Scientist: Which surface does this antibody Fv cover on its target, an Lrp/AsnC family transcriptional regulator from Halobacteria?

The target sequence is: MDMANIRLNDADEAILQHLRDGRVTAAFLAKRTDWEREYLTQRLIRLDEHDLVQNLEGVGLYELLDEPVQA

The starting design is: VH: QITLKESGPTLVKPTQTLTLTCTFSGFSLSTTYVEVSWIRQPPGKALEWLASIDHKGGNYNNPSLKSRLTVTKDTSKNQVVLTMTNMDPVDTATYYCARESSSSTGREEHVVWGQGTLVTVSS VL: DIQMTQSPSSLSTSVGDRVTITCRASQGISDDLAWYQQKPGKAPKLLIYAASNLHSGVASRFSGSGSGTDFTFTISSLQPEDVATYFCQQEFSYPLTFGQGTKLEIK

In silico complex, binder last:
């Protein structure tokens, strides 16, 4: 029985917070946060793999699909 | 230099409650990007994650032990406390606390473990 | 829960040999995998994080690769001080889970 919750770090939470305000790119997030663009790209891809966000048209523009369950 | 030290009883009788304390030196628990975990290892066996607490106080417990585990954080004492009820001889293990943090750029990860404390559950 | 299947369970080889240990996740975990070294009576030591990144202060003979479900840990040239148990850990989702370990010995 798999009751797993996705593990989110502070960068993930910052990404999701910005996504509540609208669509983002990794480049945009890098200007608004303390994280590097390459790292934010890795986190966005992971969130997309979990169906929490989606990459619109495959061009690196992300929008929020669902918010994760909190413990 | 950051260090973690587990403290508590080394011998516990079956059915008793175990309370272990992880004390941090060289680091404040109020720092962001930090998660503290409790992990155990029975002699000669694999590591088992027990529980974690994040910097915002979110609690994550191993569901196989969930009703037995409580993890709390006291930032004023720089301590994280594990309570585990109804101890059994199969719970005999070395218990570790560990701290995981990352740089604000996400380029590095830092993991520090305590030295561990052997807890024997025996009549 | 994500199961981590590690192989081999033990390995005995010679100084200077290349060592390869594998870890397979029961479902995709992206690159959220760590490799640890543990010597008897000691706490685990992180060697590799995010599948392929060498932890600070770790010798360059250690490396990791893979993503998704299949991961490989390599020691390019075994040294006497590398005698230990090695294991992987997934950090993708709770509960966090560990491989059963590979005991590495020198012939």
């Amino acid at each position: 029985m798999d009751m797993a919750n996705i593990r989110l770090n502070d960068a993930d939470e910052a990404i999701l917070q910005h996504l509540r305000d609208g669509r983002v790119t990794a480049a945009f997030l890098a200007k608004r946060t303390d994280w590097e663009r390459e790292y934010l790209t890795q986190r966005l891809i992971r969130l997309d793999e979990h169906d929490l966000v989606q990459n619109l048209e495959g061009v690196g523009l992300y929008e929020l699909l669902d918010e994760p369950v909190q413990a | 230099q950051i260090t973690l030290k587990e403290s508590g009883p080394t011998l516990v009788k079956p059915t008793q409650t175990l309370t272990l304390t992880c004390t941090f030196s060289g680091f404040s628990l109020s720092t962001t990007y930090v998660e503290v975990s409790w992990i155990r290892q029975p002699p000669g066996k694999a590591l088992e994650w027990l529980a974690s607490i994040d910097h915002k106080g979110g609690n994550y417990n191993n569901p196989s032990l969930k009703s037995r585990l409580t993890v709390t954080k006291d930032t004023s004492k720089n301590q994280v406390v594990l309570t585990m009820t109804n101890m059994d001889p199969v719970d005999t293990a070395t218990y570790y606390c560990a701290r995981e943090s990352s740089s604000s750029t996400g380029r590095e990860e830092h993991v520090v473990w305590g030295q561990g404390t052997l807890v024997t559950v025996s009549s | 829960d994500i199961q981590m299947t590690q192989s081999p369970s033990s390995l005995s080889t010679s100084v200077g040999d290349r060592v390869t240990i594998t870890c397979r996740a029961s479902q995709g975990i992206s690159d959220d995998l760590a490799w640890y070294q543990q010597k008897p009576g000691k706490a685990p030591k992180l060697l590799i994080y995010a599948a392929s990144n060498l932890h600070s202060g770790v010798a360059s003979r250690f490396s990791g690769s893979g993503s998704g479900t299949d991961f490989t840990f390599t020691i390019s040239s075994l040294q006497p001080e590398d005698v230990a148990t090695y294991f992987c850990q997934q950090e993708f989702s709770y509960p966090l889970t560990f491989g059963q370990g590979t005991k590495l010995e020198i012939k």

Colleague: A patch of helices and loops that mixes acidic, basic and aromatic side chains. All structures and effects on binding here are computed, not measured. HC and LC mark the binder's heavy and light chains, each numbered sequentially rather than by an antibody scheme.

Scientist: Round 1 makes the replacement LC F92W in CDR-L3. What happens?

Colleague: It ranks about level with the start, which remains the working design. The aromatic side chain grows, but neither version has a reliable placement on the target, so there are no contacts to compare.

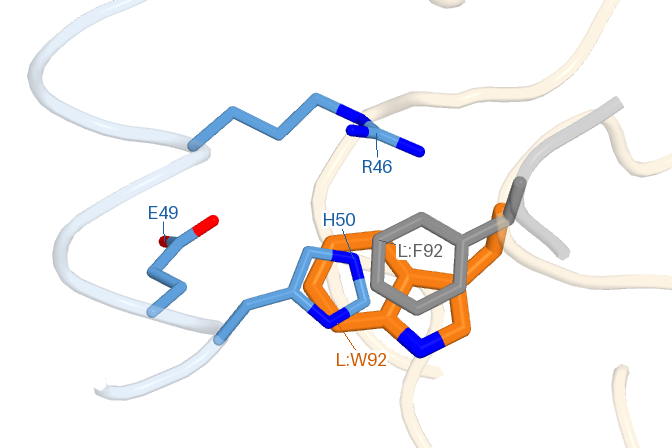
LC F92W with target Arg46, Glu49 and His50, showing the old side chain in gray, the new in orange and target residues in blue. Throughout, dashed lines are the polar contacts of just the one model drawn; the text counts only contacts that most of the models share.

Scientist: Round 2 combines HC S103K and T105R in CDR-H3 with LC D32E in CDR-L1.

Colleague: Predicted affinity falls, and the set is dropped. CDR-H3 gains positive charge while the LC acid lengthens, but the docking stays uncertain and no single replacement can be blamed.

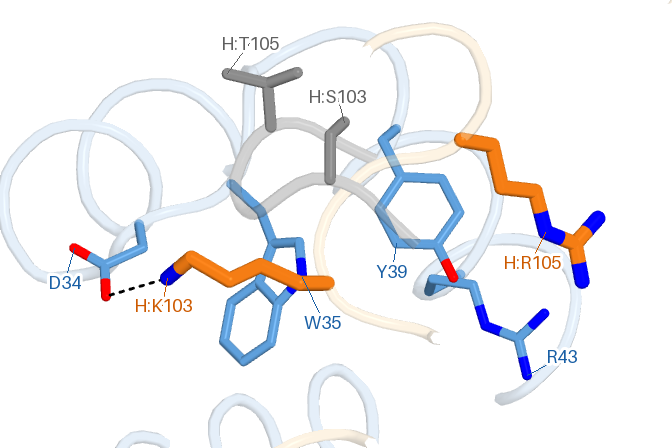
HC S103K and T105R with target Asp34, Trp35, Tyr39 and Arg43, the old binder overlaid on the new pose.

Scientist: And round 3, HC G106Y in CDR-H3 with LC E91D in CDR-L3?

Colleague: The ranking hardly moves, so neither is kept. This variant does find a placement, where LC Asp91 lies against target Arg7 and forms a salt bridge, while HC Tyr106 makes no consistent contact. The contacts don't explain the lack of gain.

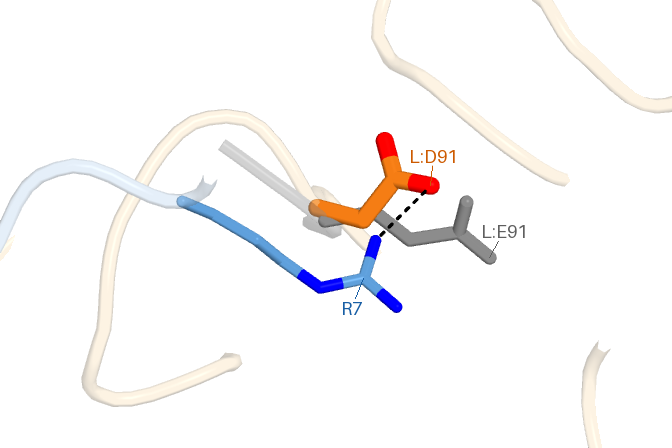
LC E91D with target Arg7.

Scientist: Round 4 tries LC L96N, also in CDR-L3.

Colleague: That is predicted to impair binding, so leucine stays. Losing a hydrophobic side chain to a polar amide may be the cost, though neither structure is certain enough to show it.

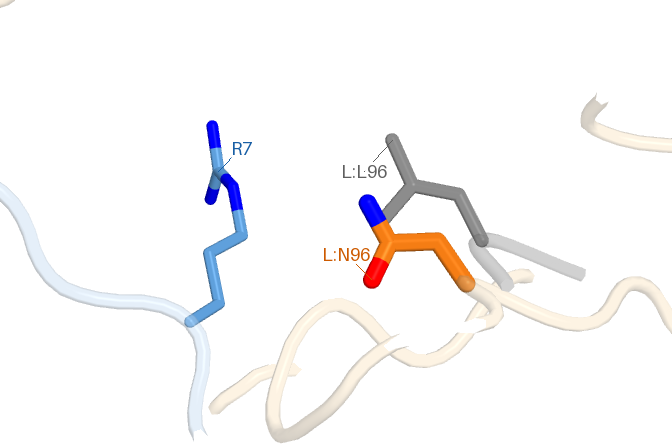
LC L96N with target Arg7.

Scientist: What about round 5, HC Y60F in CDR-H2 plus LC L96K?

Colleague: The pair ranks lower and is discarded, again without a dependable pose. Both polar substitutes for LC Leu96 accompany a decline, but here the missing tyrosine hydroxyl could also matter.

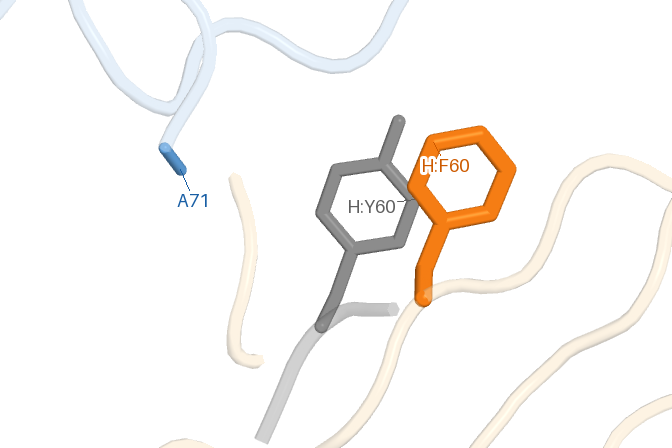
HC Y60F with target Ala71.

Scientist: Round 6 moves to CDR-H1 with HC Y33Q.

Colleague: Predicted affinity is essentially unchanged, and tyrosine remains. Exchanging the ring for a flexible amide leaves the binder's position unresolved.

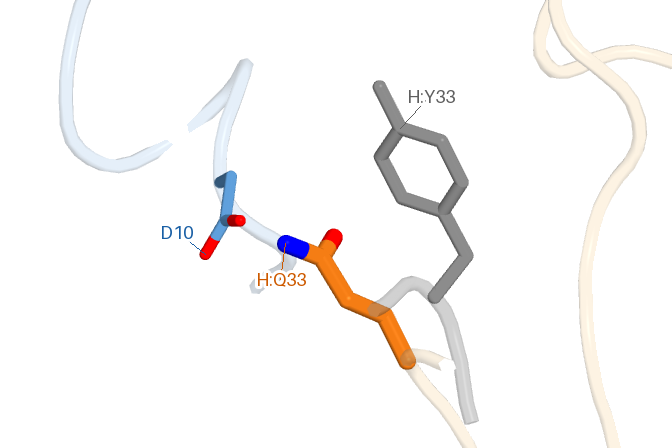
HC Y33Q with target Asp10, the old binder overlaid on the new pose.

Scientist: Round 7 brings HC T105H together with LC F92E and Y94F.

Colleague: It comes out about even and is not adopted. CDR-H3 gains an imidazole, while CDR-L3 trades a ring for an acid and loses a hydroxyl. With no settled pose, the effects could be small or could cancel.

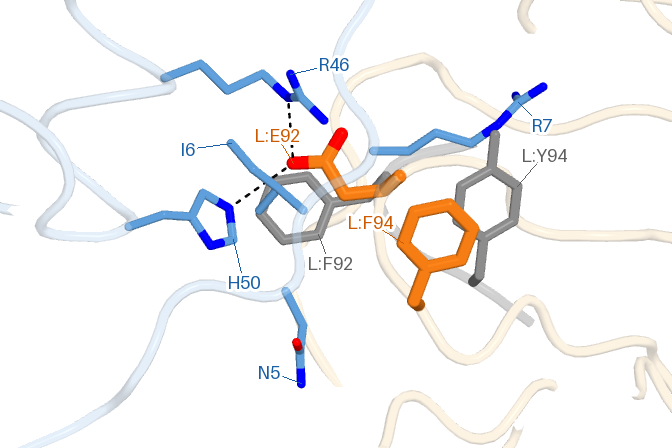
LC F92E and Y94F with target Asn5, Ile6, Arg7, Arg46 and His50.

Scientist: How does round 8 fare, with HC V34A in CDR-H1 and LC D32E and E91D?

Colleague: The modelled interface deteriorates, so none carries forward. Charge is conserved and only side-chain sizes change, but there are no trustworthy contacts to explain the loss.

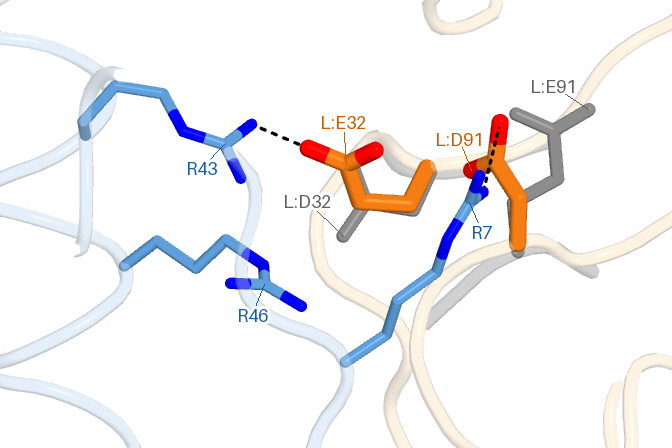
LC D32E and E91D with target Arg7, Arg43 and Arg46.

Scientist: Round 9 replaces serines in CDR-L1 and CDR-L3, with LC S30D and S93N.

Colleague: This ranks lower, leaving the start as the working design. Small hydroxyl groups give way to an acid and an amide, and the placement is too uncertain to say which matters.

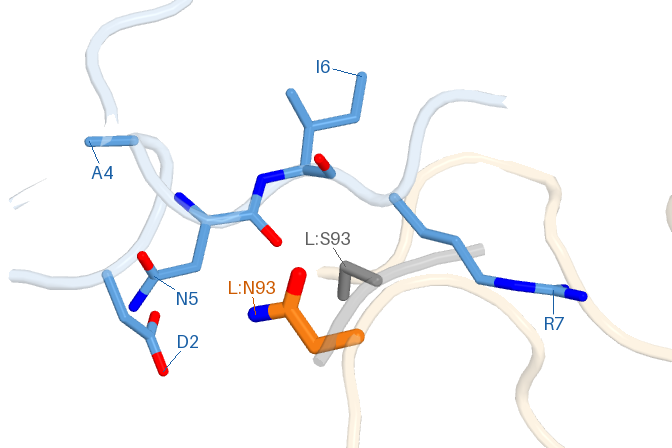
LC S93N with target Asp2, Ala4, Asn5, Ile6 and Arg7.

Scientist: Round 10 combines HC S102L and S103K in CDR-H3 with LC D32E.

Colleague: Predicted affinity rises, and this becomes the working design. The binder now has a defined pose. LC Glu32 rests against target Arg46 and forms a salt bridge with it. HC Leu102 grazes the target from Arg7 to Asp10, and HC Lys103 brushes that same aspartate.

The lysine and glutamate also appear in round 2, which makes leucine a tempting explanation. However, that round includes HC T105R, so the comparison doesn't isolate it.

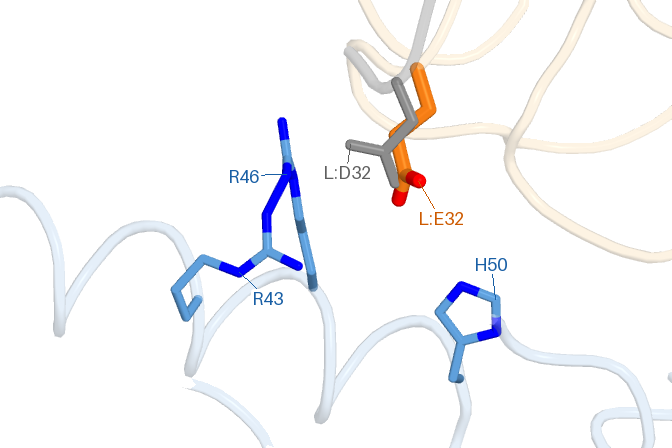
LC D32E with target Arg43, Arg46 and His50.

Scientist: Round 11 is HC K56R in CDR-H2.

Colleague: The modelled interface holds steady, and lysine stays. Either residue makes a salt bridge to target Glu13, suggesting that positive charge matters more here than the shape of the group carrying it.

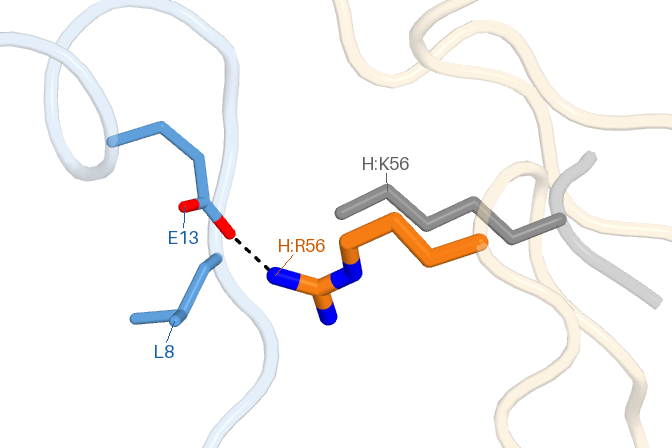
HC K56R with target Leu8 and Glu13.

Scientist: Round 12 takes LC E91D on its own.

Colleague: It ranks about the same and is set aside. Both acids have a hydrogen bond to target Arg7 that involves backbone, and aspartate adds some packing against it. Side-chain length seems to matter little to that arrangement.

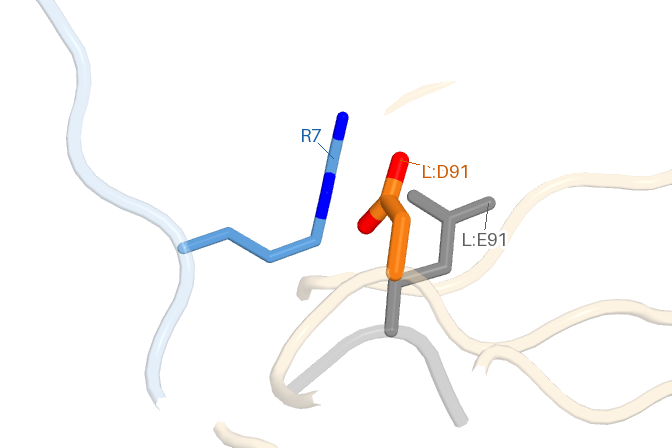
LC E91D with target Arg7.

Scientist: And round 13, HC E100D in CDR-H3 with LC E91L?

Colleague: Together they are predicted to improve binding, and both join the working design. The shorter HC Asp100 keeps the salt bridge to target Arg7. LC Leu91 loses the hydrogen bond and only skims that arginine, while HC Leu102 now packs against it. The arginine may fit more snugly among its neighbours, but neither replacement can take the credit alone.

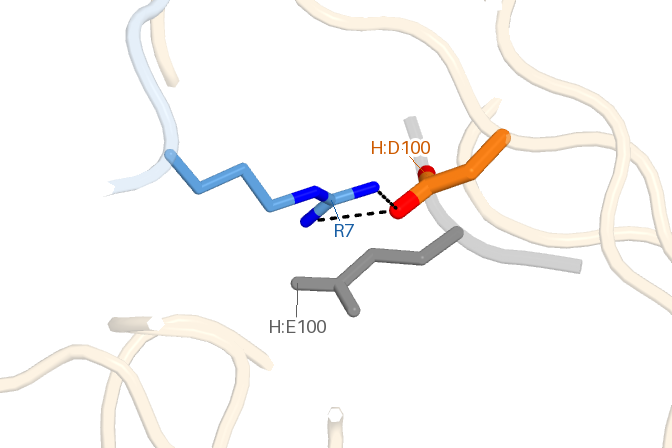
HC E100D with target Arg7.

Scientist: Round 14 restores a starting residue with HC L102S.

Colleague: Predicted affinity falls sharply, so leucine is retained. HC Leu102 presses against target Arg7, and its backbone hydrogen-bonds to the backbone of target Asp10. With serine, the binder no longer docks reliably. Serine has the same backbone groups, so leucine's nonpolar bulk probably holds the loop where that bond can form.

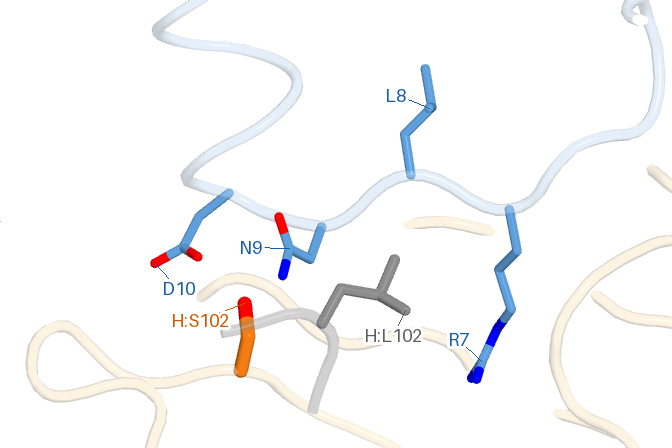
HC L102S with target Arg7, Leu8, Asn9 and Asp10, the variant overlaid on the earlier design's pose.

Scientist: Round 15 puts an acid there, HC L102D.

Colleague: It ranks far lower, and leucine stays again. The defined pose disappears, along with leucine's packing and backbone bond. Aspartate might in principle pair with target Arg7, but it would also sit near target Asp10. Since neutral serine suffers too, lost hydrophobic packing is a likelier shared cause than repulsion.

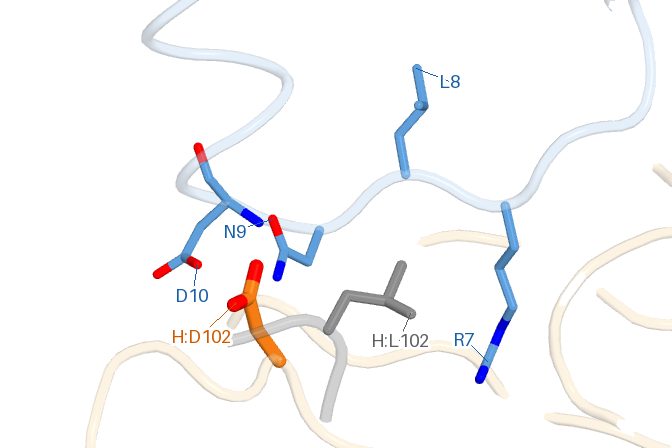
HC L102D with target Arg7, Leu8, Asn9 and Asp10, the variant overlaid on the earlier design's pose.

Scientist: Round 16 puts an acid in CDR-L3, LC F92D.

Colleague: The modelled interface improves greatly, and the replacement is kept. LC Phe92 lies against target Arg46 and His50. Aspartate instead makes a salt bridge and a backbone-mediated hydrogen bond with that arginine, and hydrogen-bonds to the histidine. The main-chain pairing with target Arg7 survives. Elsewhere, LC Ser30 gains packing against target Arg46, and HC Tyr60 against target Ala71.

A compact carboxylate seems to complement this basic, polar spot better than a ring. Glutamate here brings no gain in round 7, but it is longer, comes with other replacements and sits in a binder with no settled pose.

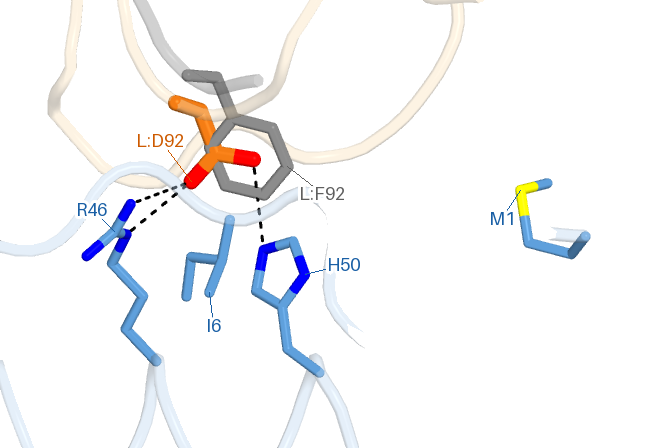
LC F92D with target Met1, Ile6, Arg46 and His50.

Scientist: Which design is best overall?

Colleague: The one from round 16, which ranks far higher than the start and has a confidently predicted interface. It carries HC E100D, S102L and S103K, with LC D32E, E91L and F92D.

Its sequence is: VH: QITLKESGPTLVKPTQTLTLTCTFSGFSLSTTYVEVSWIRQPPGKALEWLASIDHKGGNYNNPSLKSRLTVTKDTSKNQVVLTMTNMDPVDTATYYCARDSLKSTGREEHVVWGQGTLVTVSS VL: DIQMTQSPSSLSTSVGDRVTITCRASQGISDELAWYQQKPGKAPKLLIYAASNLHSGVASRFSGSGSGTDFTFTISSLQPEDVATYFCQQLDSYPLTFGQGTKLEIK

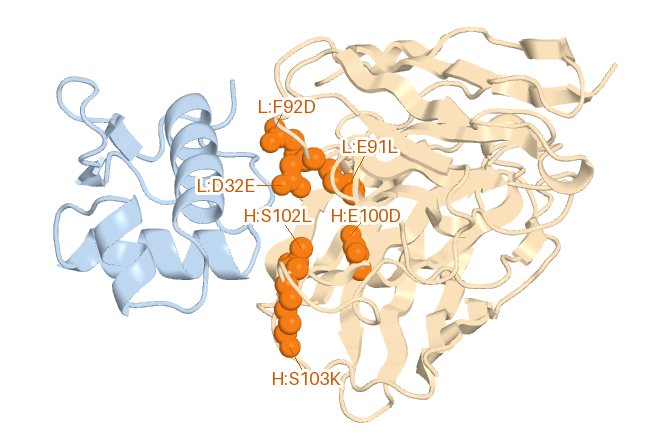
The whole final complex, with the target pale blue, the binder pale orange and side chains that differ from the start as orange spheres.

Scientist: So what does this target want from a binder?

Colleague: The predictions favor surrounding target Arg7 with both charge and packing. HC Glu35 and Asp100 supply salt bridges, while HC Leu102, LC Tyr94 and LC Leu96 pack against it. They also favor acids facing the target's basic helix, with LC Asp92 at Arg46 and His50, and LC Glu32 now paired with Arg43. Leucine at HC 102 and aspartate at LC 92 have the clearest support from single replacements.

On the acidic side, target Glu13 takes either lysine or arginine at HC 56. HC Tyr33, Lys103 and Ser104 gather around target Asp10, with the serine also reaching target Trp35 and Tyr39, though their individual importance is not established.

The predictions argue against serine or aspartate at HC 102 and, more tentatively, polar residues at LC 96. A nearby arginine is not reason enough to add an acid when the residue being replaced may be holding the loop in position.